A binder to this site on a bacterial putative pre-16S rRNA nuclease had two chemical demands to meet. It had to cover a largely nonpolar surface, formed by helices and a neighbouring strand, while accommodating the amides and carboxylates scattered around it.

Target sequence: MRILGIDFGKKRVGLSLTDEKGMMAFPHGVYENDFTLLKRVVALINEKGVGEIVIGHSLDKAGKPNEIHKRVEEFVTDLTLETGLPIHLEPEQYTTQAALRIQGRNAMTDAAAATLILENFITRHKNN

Starting 64-residue minibinder: MLSPEERERREQMRERYDAAMFVYNALVRALRGPDSGELTPEQREIVERQAEHYRRKIERLARQ

Folding the sequences together gives this model.
Amino acid sequence: MRILGIDFGKKRVGLSLTDEKGMMAFPHGVYENDFTLLKRVVALINEKGVGEIVIGHSLDKAGKPNEIHKRVEEFVTDLTLETGLPIHLEPEQYTTQAALRIQGRNAMTDAAAATLILENFITRHKNN
Amino acid sequence: MLSPEERERREQMRERYDAAMFVYNALVRALRGPDSGELTPEQREIVERQAEHYRRKIERLARQ
Repeated sequence: MRILGIDFGKKRVGLSLTDEKGMMAFPHGVYENDFTLLKRVVALINEKGVGEIVIGHSLDKAGKPNEIHKRVEEFVTDLTLETGLPIHLEPEQYTTQAALRIQGRNAMTDAAAATLILENFITRHKNN
Repeated sequence: MLSPEERERREQMRERYDAAMFVYNALVRALRGPDSGELTPEQREIVERQAEHYRRKIERLARQ
């Protein structure tokens, strides 16, 4: 089954998907972070046969939750209730995301960040 | 003359190569683009490590 990667940002979320075997991450696209986000993500999950979700989020420099972290927790709760799928939070990925986003936020940087989140998750959890 | 199976394998490998190149190019732009001076030393090190990871992935995909 595919794994979905989400780079959760204030205004937009970057999306990535694996192949069906969960072996390589591919950029997928960007959704607006508005009131439709949950419904669109659930629809994507069903369309692509997603069985597992990875969400990257930011912490402040002291490692404390920031405003976006609270929104991520609410989104995770809603997504869990709608799908029942395992969701992994990857806070260390936000440093790479922030570095990519020095170029500004756009479809390229948001999708690349989401792909990196998912690729790093695969590398860490690969059993070899 | 490529069989349908051989065409499918080449297309899958091309898609993997393109995806890896997409991410690699984003990392290189962060390192060498107009805003690269804004990277902290920690951010630069992380991006350099990820770029090297993708460079090796691209090389492996290109050898097939």

Every structure and binding outcome here came from prediction, and none was measured.

In the starting model, the binder's first helix laid Phe22, Val23 and Leu27 against the nonpolar surface. Its loop rested on target Ile102, and its second helix ran from target Thr95 to Glu119. Each design was made from the best one so far, the incumbent, and all substitutions were in the binder.

## Design 1: positions 27 and 46

Per the model, changing leucine 27 to tyrosine and isoleucine 46 to threonine probably lowered affinity sharply. Leu27 had lain against target Leu100 and Leu116, and Ile46 against target Thr95 and Thr96. The variant could not be placed reliably. Both substitutions brought hydroxyls to nonpolar side-chain positions, so either could have been responsible.

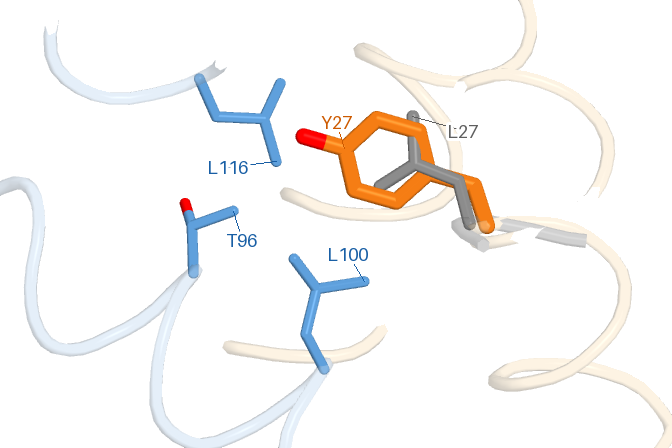
Leucine 27 (gray) to tyrosine (orange), overlaid on the earlier pose, with target Thr96, Leu100 and Leu116 (blue). Here and below, any dashes link polar atoms that lie close in one sampled model; the description keeps to bonds found in a majority of the models.

## Design 2: positions 50 and 57

From what the model said, glutamine 50 to alanine with lysine 57 to arginine likely had little effect on binding. Gln50 had touched target Leu116 and hydrogen-bonded to target Asn120, whereas alanine only grazed target Thr96. Arg57 preserved the salt bridge to target Glu119. The glutamine's contacts seemed dispensable, unless arginine offset their loss. Neither substitution was kept.

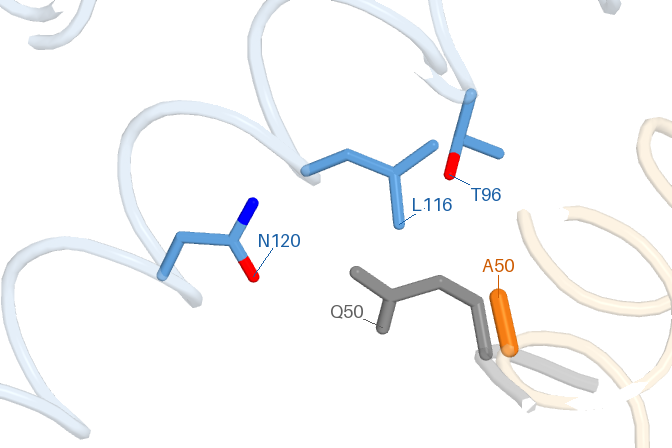
Glutamine 50 to alanine, with target Thr96, Leu116 and Asn120.

## Design 3: positions 15 and 46

The binder was modified by glutamate 15 to glycine and isoleucine 46 to valine, and its predicted affinity fell steeply. Glu15 had only brushed target Phe26, while Ile46 had covered target Thr95 and Thr96. No dependable pose emerged. Glycine may have loosened the first helix, or the shorter valine may have left a gap.

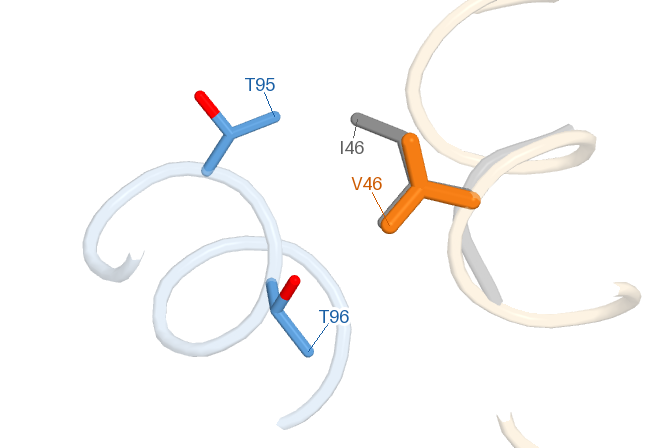
Isoleucine 46 to valine, overlaid on the earlier pose, with target Thr95 and Thr96.

## Design 4: position 22

Carrying phenylalanine 22 to leucine, the binder was predicted to bind far less readily. The ring had nestled among target Pro27, Met108, Ala111 and Ala112, and without it the docking became uncertain. Leucine is also hydrophobic, so the ring's size and flatness probably mattered.

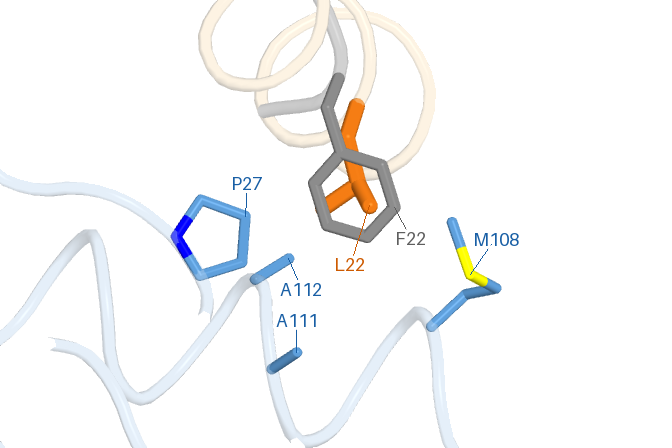
Phenylalanine 22 to leucine, with target Pro27, Met108, Ala111 and Ala112.

## Design 5: position 30

With alanine 30 to phenylalanine in place, modelled binding fell. Ala30 had sat just within reach of target Ala99, Leu100 and Gln103. A ring may have been too bulky there, although the variant gave no trustworthy complex to inspect.

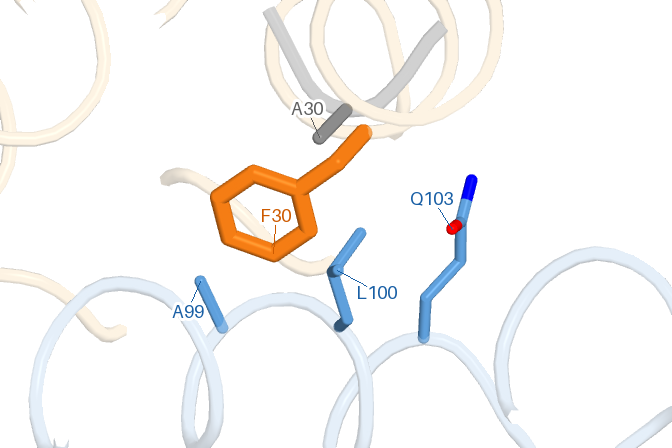
Alanine 30 to phenylalanine, with target Ala99, Leu100 and Gln103.

## Design 6: positions 22 and 29

After phenylalanine 22 to tyrosine and arginine 29 to lysine, the binder showed a predicted loss of affinity relative to the incumbent. Phe22 had occupied its nonpolar patch, and Arg29 had leaned on target Met108. The new arrangement was unresolved. Burying a hydroxyl could have been costly, but the lysine's contribution could not be separated.

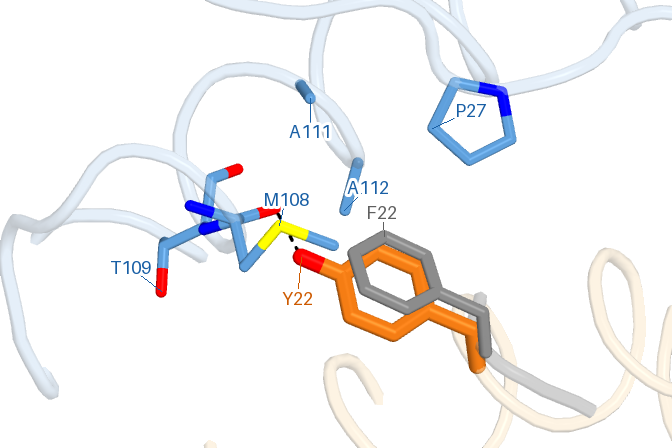
Phenylalanine 22 to tyrosine, with target Pro27, Met108, Thr109, Ala111 and Ala112.

## Design 7: position 26

Per the model, alanine 26 to asparagine probably left affinity about the same. The backbone hydrogen bond to target Gln103 persisted, and asparagine also reached target Ala112. There seemed to be room for a larger side chain, though desolvating an amide may have cancelled any benefit. The starting binder remained the incumbent.

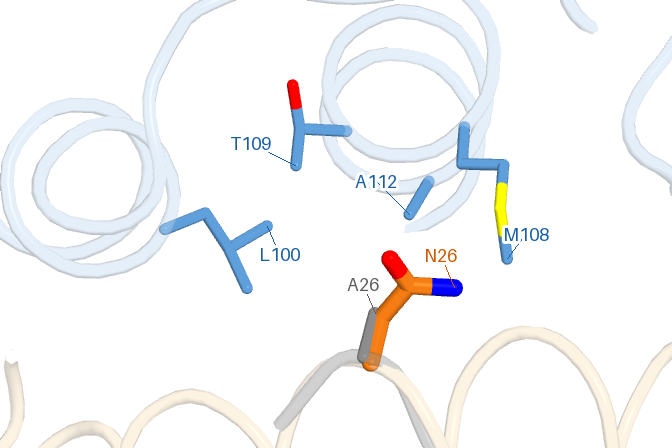
Alanine 26 to asparagine, with target Leu100, Met108, Thr109 and Ala112.

## Design 8: position 35

The model indicated that aspartate 35 to lysine likely enhanced binding greatly. This loop residue exchanged contact with target Ile102 for a backbone hydrogen bond to target Gln103. Binder Arg29 gained a hydrogen bond to that glutamine's backbone, while binder Ala26 lost its bond to the same residue. Binder Glu42 and Gln43 also settled against target Thr95.

Lysine formed no salt bridge with the target, so I suspect the gain came from reseating the loop and adjoining helices. This design became the incumbent.

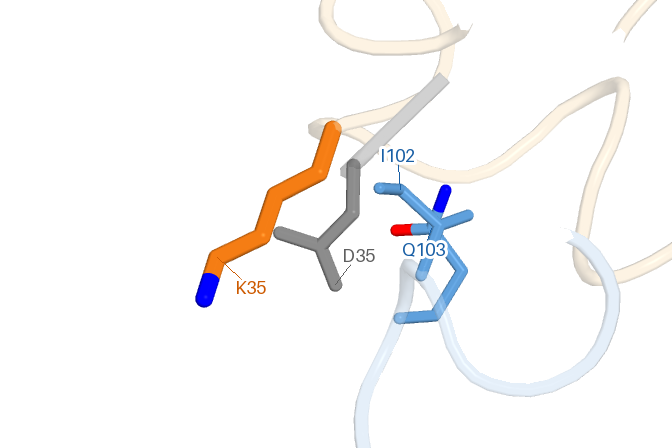
Aspartate 35 to lysine, with target Ile102 and Gln103.

## Design 9: position 28

The binder was altered by valine 28 to methionine, and its computed affinity dropped sharply. Neither residue made a persistent contact with the target, so the contacts did not explain the loss.

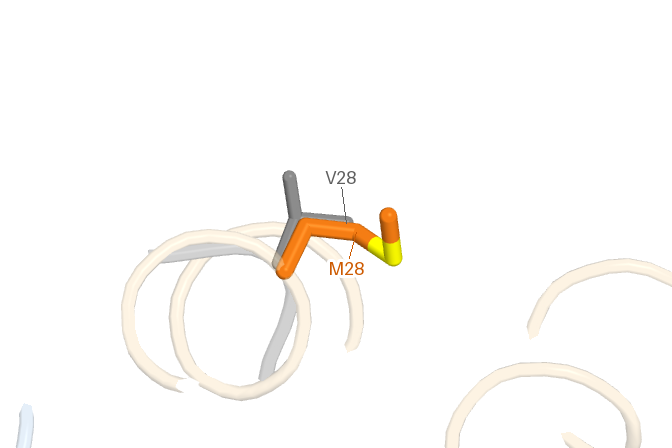
Valine 28 to methionine, with no target residue near enough to draw.

## Design 10: position 16

Bearing arginine 16 to isoleucine, the binder was expected to bind much less readily. Both side chains lay against target Met24 and Phe26, but isoleucine could not replace the incumbent's salt bridge to target Asp19. Binder His53 also lost its hydrogen bond to target Glu119. Nonpolar contact alone was apparently insufficient here.

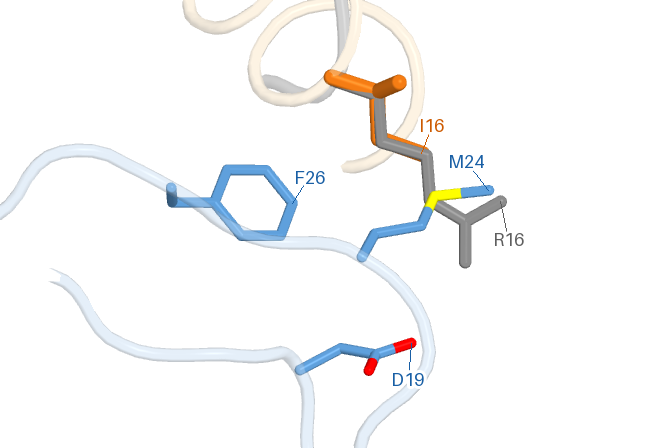
Arginine 16 to isoleucine, with target Asp19, Met24 and Phe26.

## Design 11: positions 23 and 50

With valine 23 to isoleucine and glutamine 50 to asparagine in place, predicted binding fell heavily. Val23 had fitted against target Thr115 and Leu116, while Gln50 by now only skimmed the target. The variant found no convincing orientation. Crowding at position 23 was plausible, but that substitution was never tried alone.

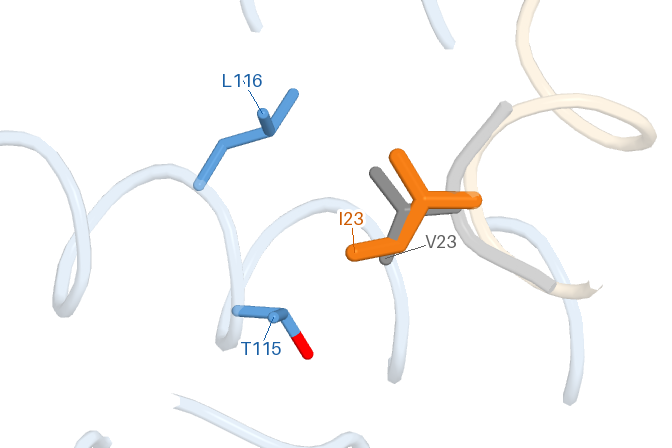
Valine 23 to isoleucine, with target Thr115 and Leu116.

## Design 12: position 53

After histidine 53 to tyrosine, the binder showed a large loss in computed affinity. His53 had hydrogen-bonded to target Glu119. The longer tyrosine may not have suited that geometry, but its pose was too uncertain to tell.

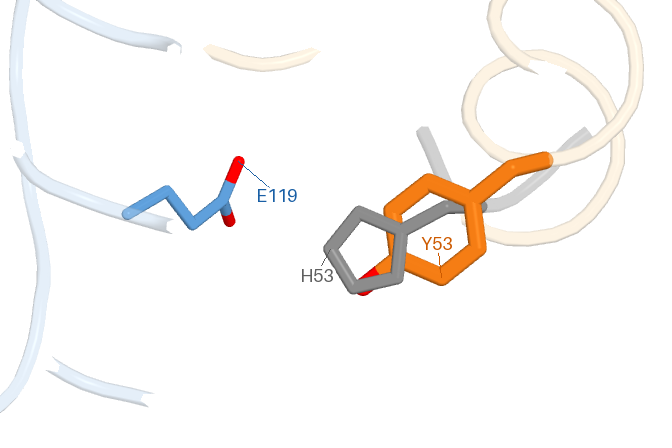
Histidine 53 to tyrosine, with target Glu119.

## Design 13: position 34

Per the model, proline 34 to glutamate probably cut affinity severely. Pro34 had scarcely met target Gln103, yet its replacement left no well-defined complex. Proline restricts the backbone and may have held the loop in shape.

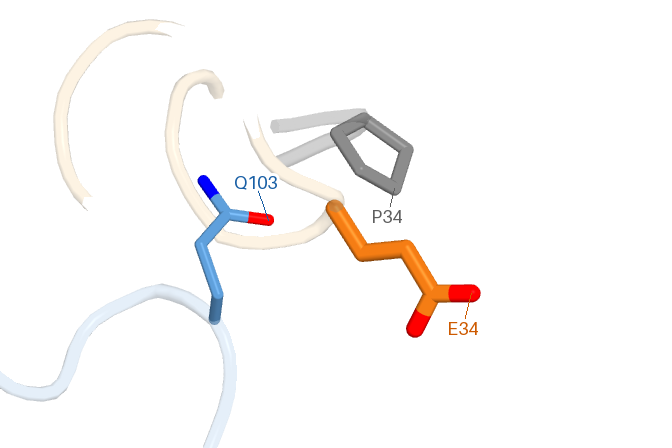
Proline 34 to glutamate, overlaid on the earlier pose, with target Gln103.

## Design 14: positions 26 and 57

From what the model said, alanine 26 to valine with lysine 57 to arginine likely enhanced binding. Where Ala26 had touched target Met108, valine also reached target Leu100, Thr109 and Ala112. Arg57 kept the salt bridge to target Glu119 and added contact with target Met24. Meanwhile, binder Arg29 lost its hydrogen bond to target Gln103 and its contact with target Met108, and binder Ala30 drew away from target Leu100.

Valine plausibly filled a mostly nonpolar hollow, although arginine may have contributed too. Both joined Lys35 in the new incumbent.

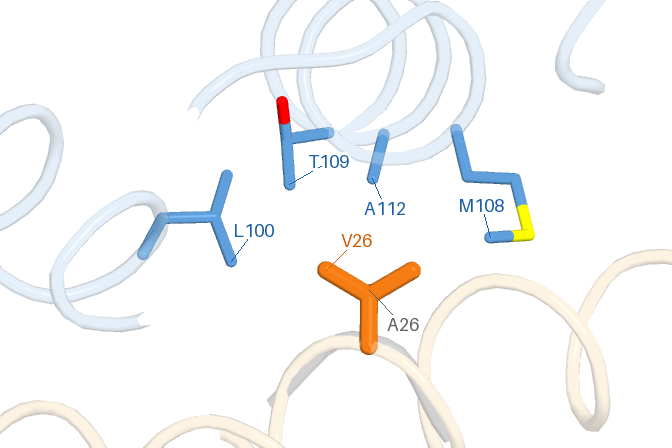
Alanine 26 to valine, with target Leu100, Met108, Thr109 and Ala112.

## Design 15: positions 30 and 63

The binder was modified by alanine 30 to phenylalanine and arginine 63 to alanine, and its predicted affinity plunged. The ring lay against target Ala99, Leu100 and Gln103, but the backbone hydrogen bonds from binder positions 30 and 35 to that glutamine disappeared, leaving Lys35 merely resting on it. Binder Arg29 and Glu42 also lost contacts. Position 63 had no lasting target contact in either form, so disruption around the ring seemed the likelier cause.

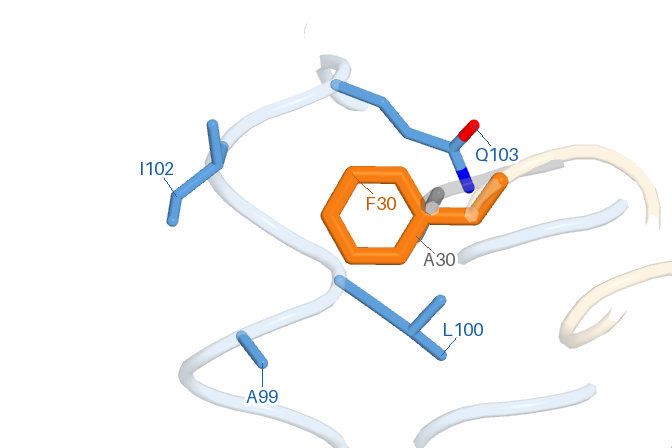
Alanine 30 to phenylalanine, with target Ala99, Leu100, Ile102 and Gln103.

## Design 16: positions 30 and 36

Given alanine 30 to phenylalanine and serine 36 to alanine, the binder was predicted to bind far less readily. Ala30 had made a backbone hydrogen bond to target Gln103, which binder Ser36 only brushed. No credible pose resulted. The ring was again suspect, though losing serine may also have disturbed the loop.

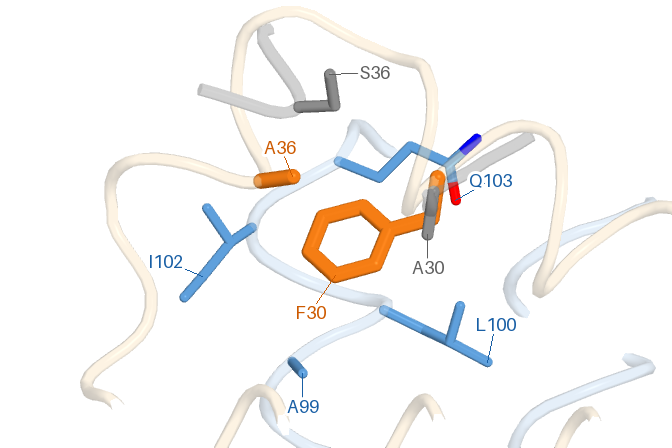
Alanine 30 to phenylalanine and serine 36 to alanine, with target Ala99, Leu100, Ile102 and Gln103.

## Design 17: position 15

With glutamate 15 to arginine in place, modelled binding stayed about level. Both residues only grazed target Phe26, and binder Val26 lost contact with target Leu100. Charge seemed to matter little at this peripheral position, and the substitution was not kept.

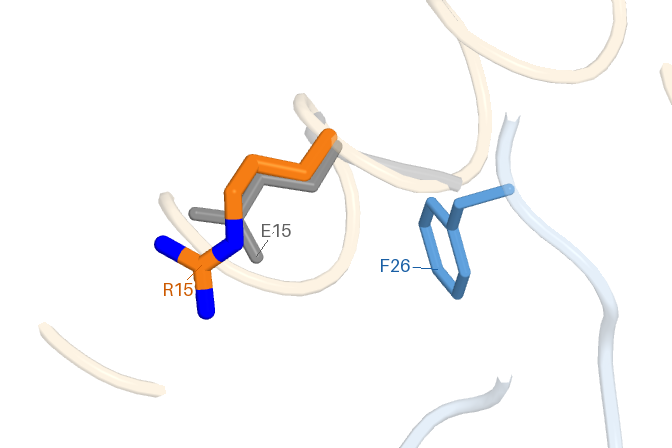
Glutamate 15 to arginine, with target Phe26.

## What the predictions favored

Design 14 was the best overall, with predicted binding far stronger than at the start and a confidently modelled interface. It carried alanine 26 to valine, aspartate 35 to lysine and lysine 57 to arginine.

Final sequence: MLSPEERERREQMRERYDAAMFVYNVLVRALRGPKSGELTPEQREIVERQAEHYRRRIERLARQ

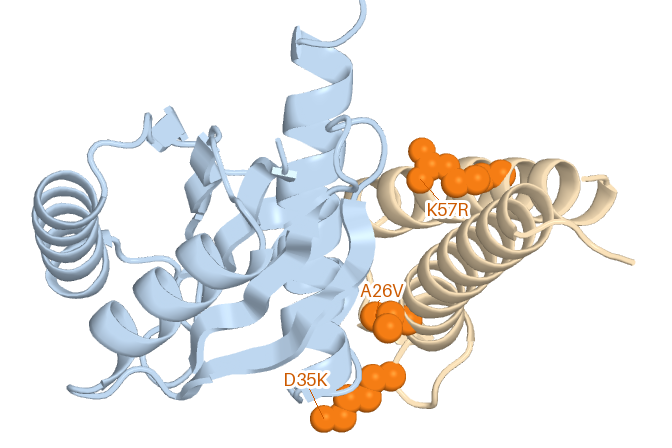
The final complex, with the target pale blue, the binder pale orange and side chains that differ from the start as orange spheres.

The predictions favored a closely fitted nonpolar core on the binder. Phe22 covered target Pro27 and Met108, Val23 met target Thr115 and Leu116, Val26 and Leu27 lay against target Leu100, and Ile46 covered target Thr95 and Thr96. Around that core they favored positive side chains at binder positions 16 and 57, paired with target Asp19 and Glu119. Near target Gln103, they preferred a small residue at binder position 30 and a loop containing Pro34 and Lys35, an arrangement that allowed backbone hydrogen bonds.

They argued against removing the binder's ring at 22, adding one at 30, or making 16 nonpolar, and against methionine at 28, glutamate at 34 and tyrosine at 53. Substitutions at 23, 27 and 46 lost only in pairs, so the case for preserving those residues was less direct.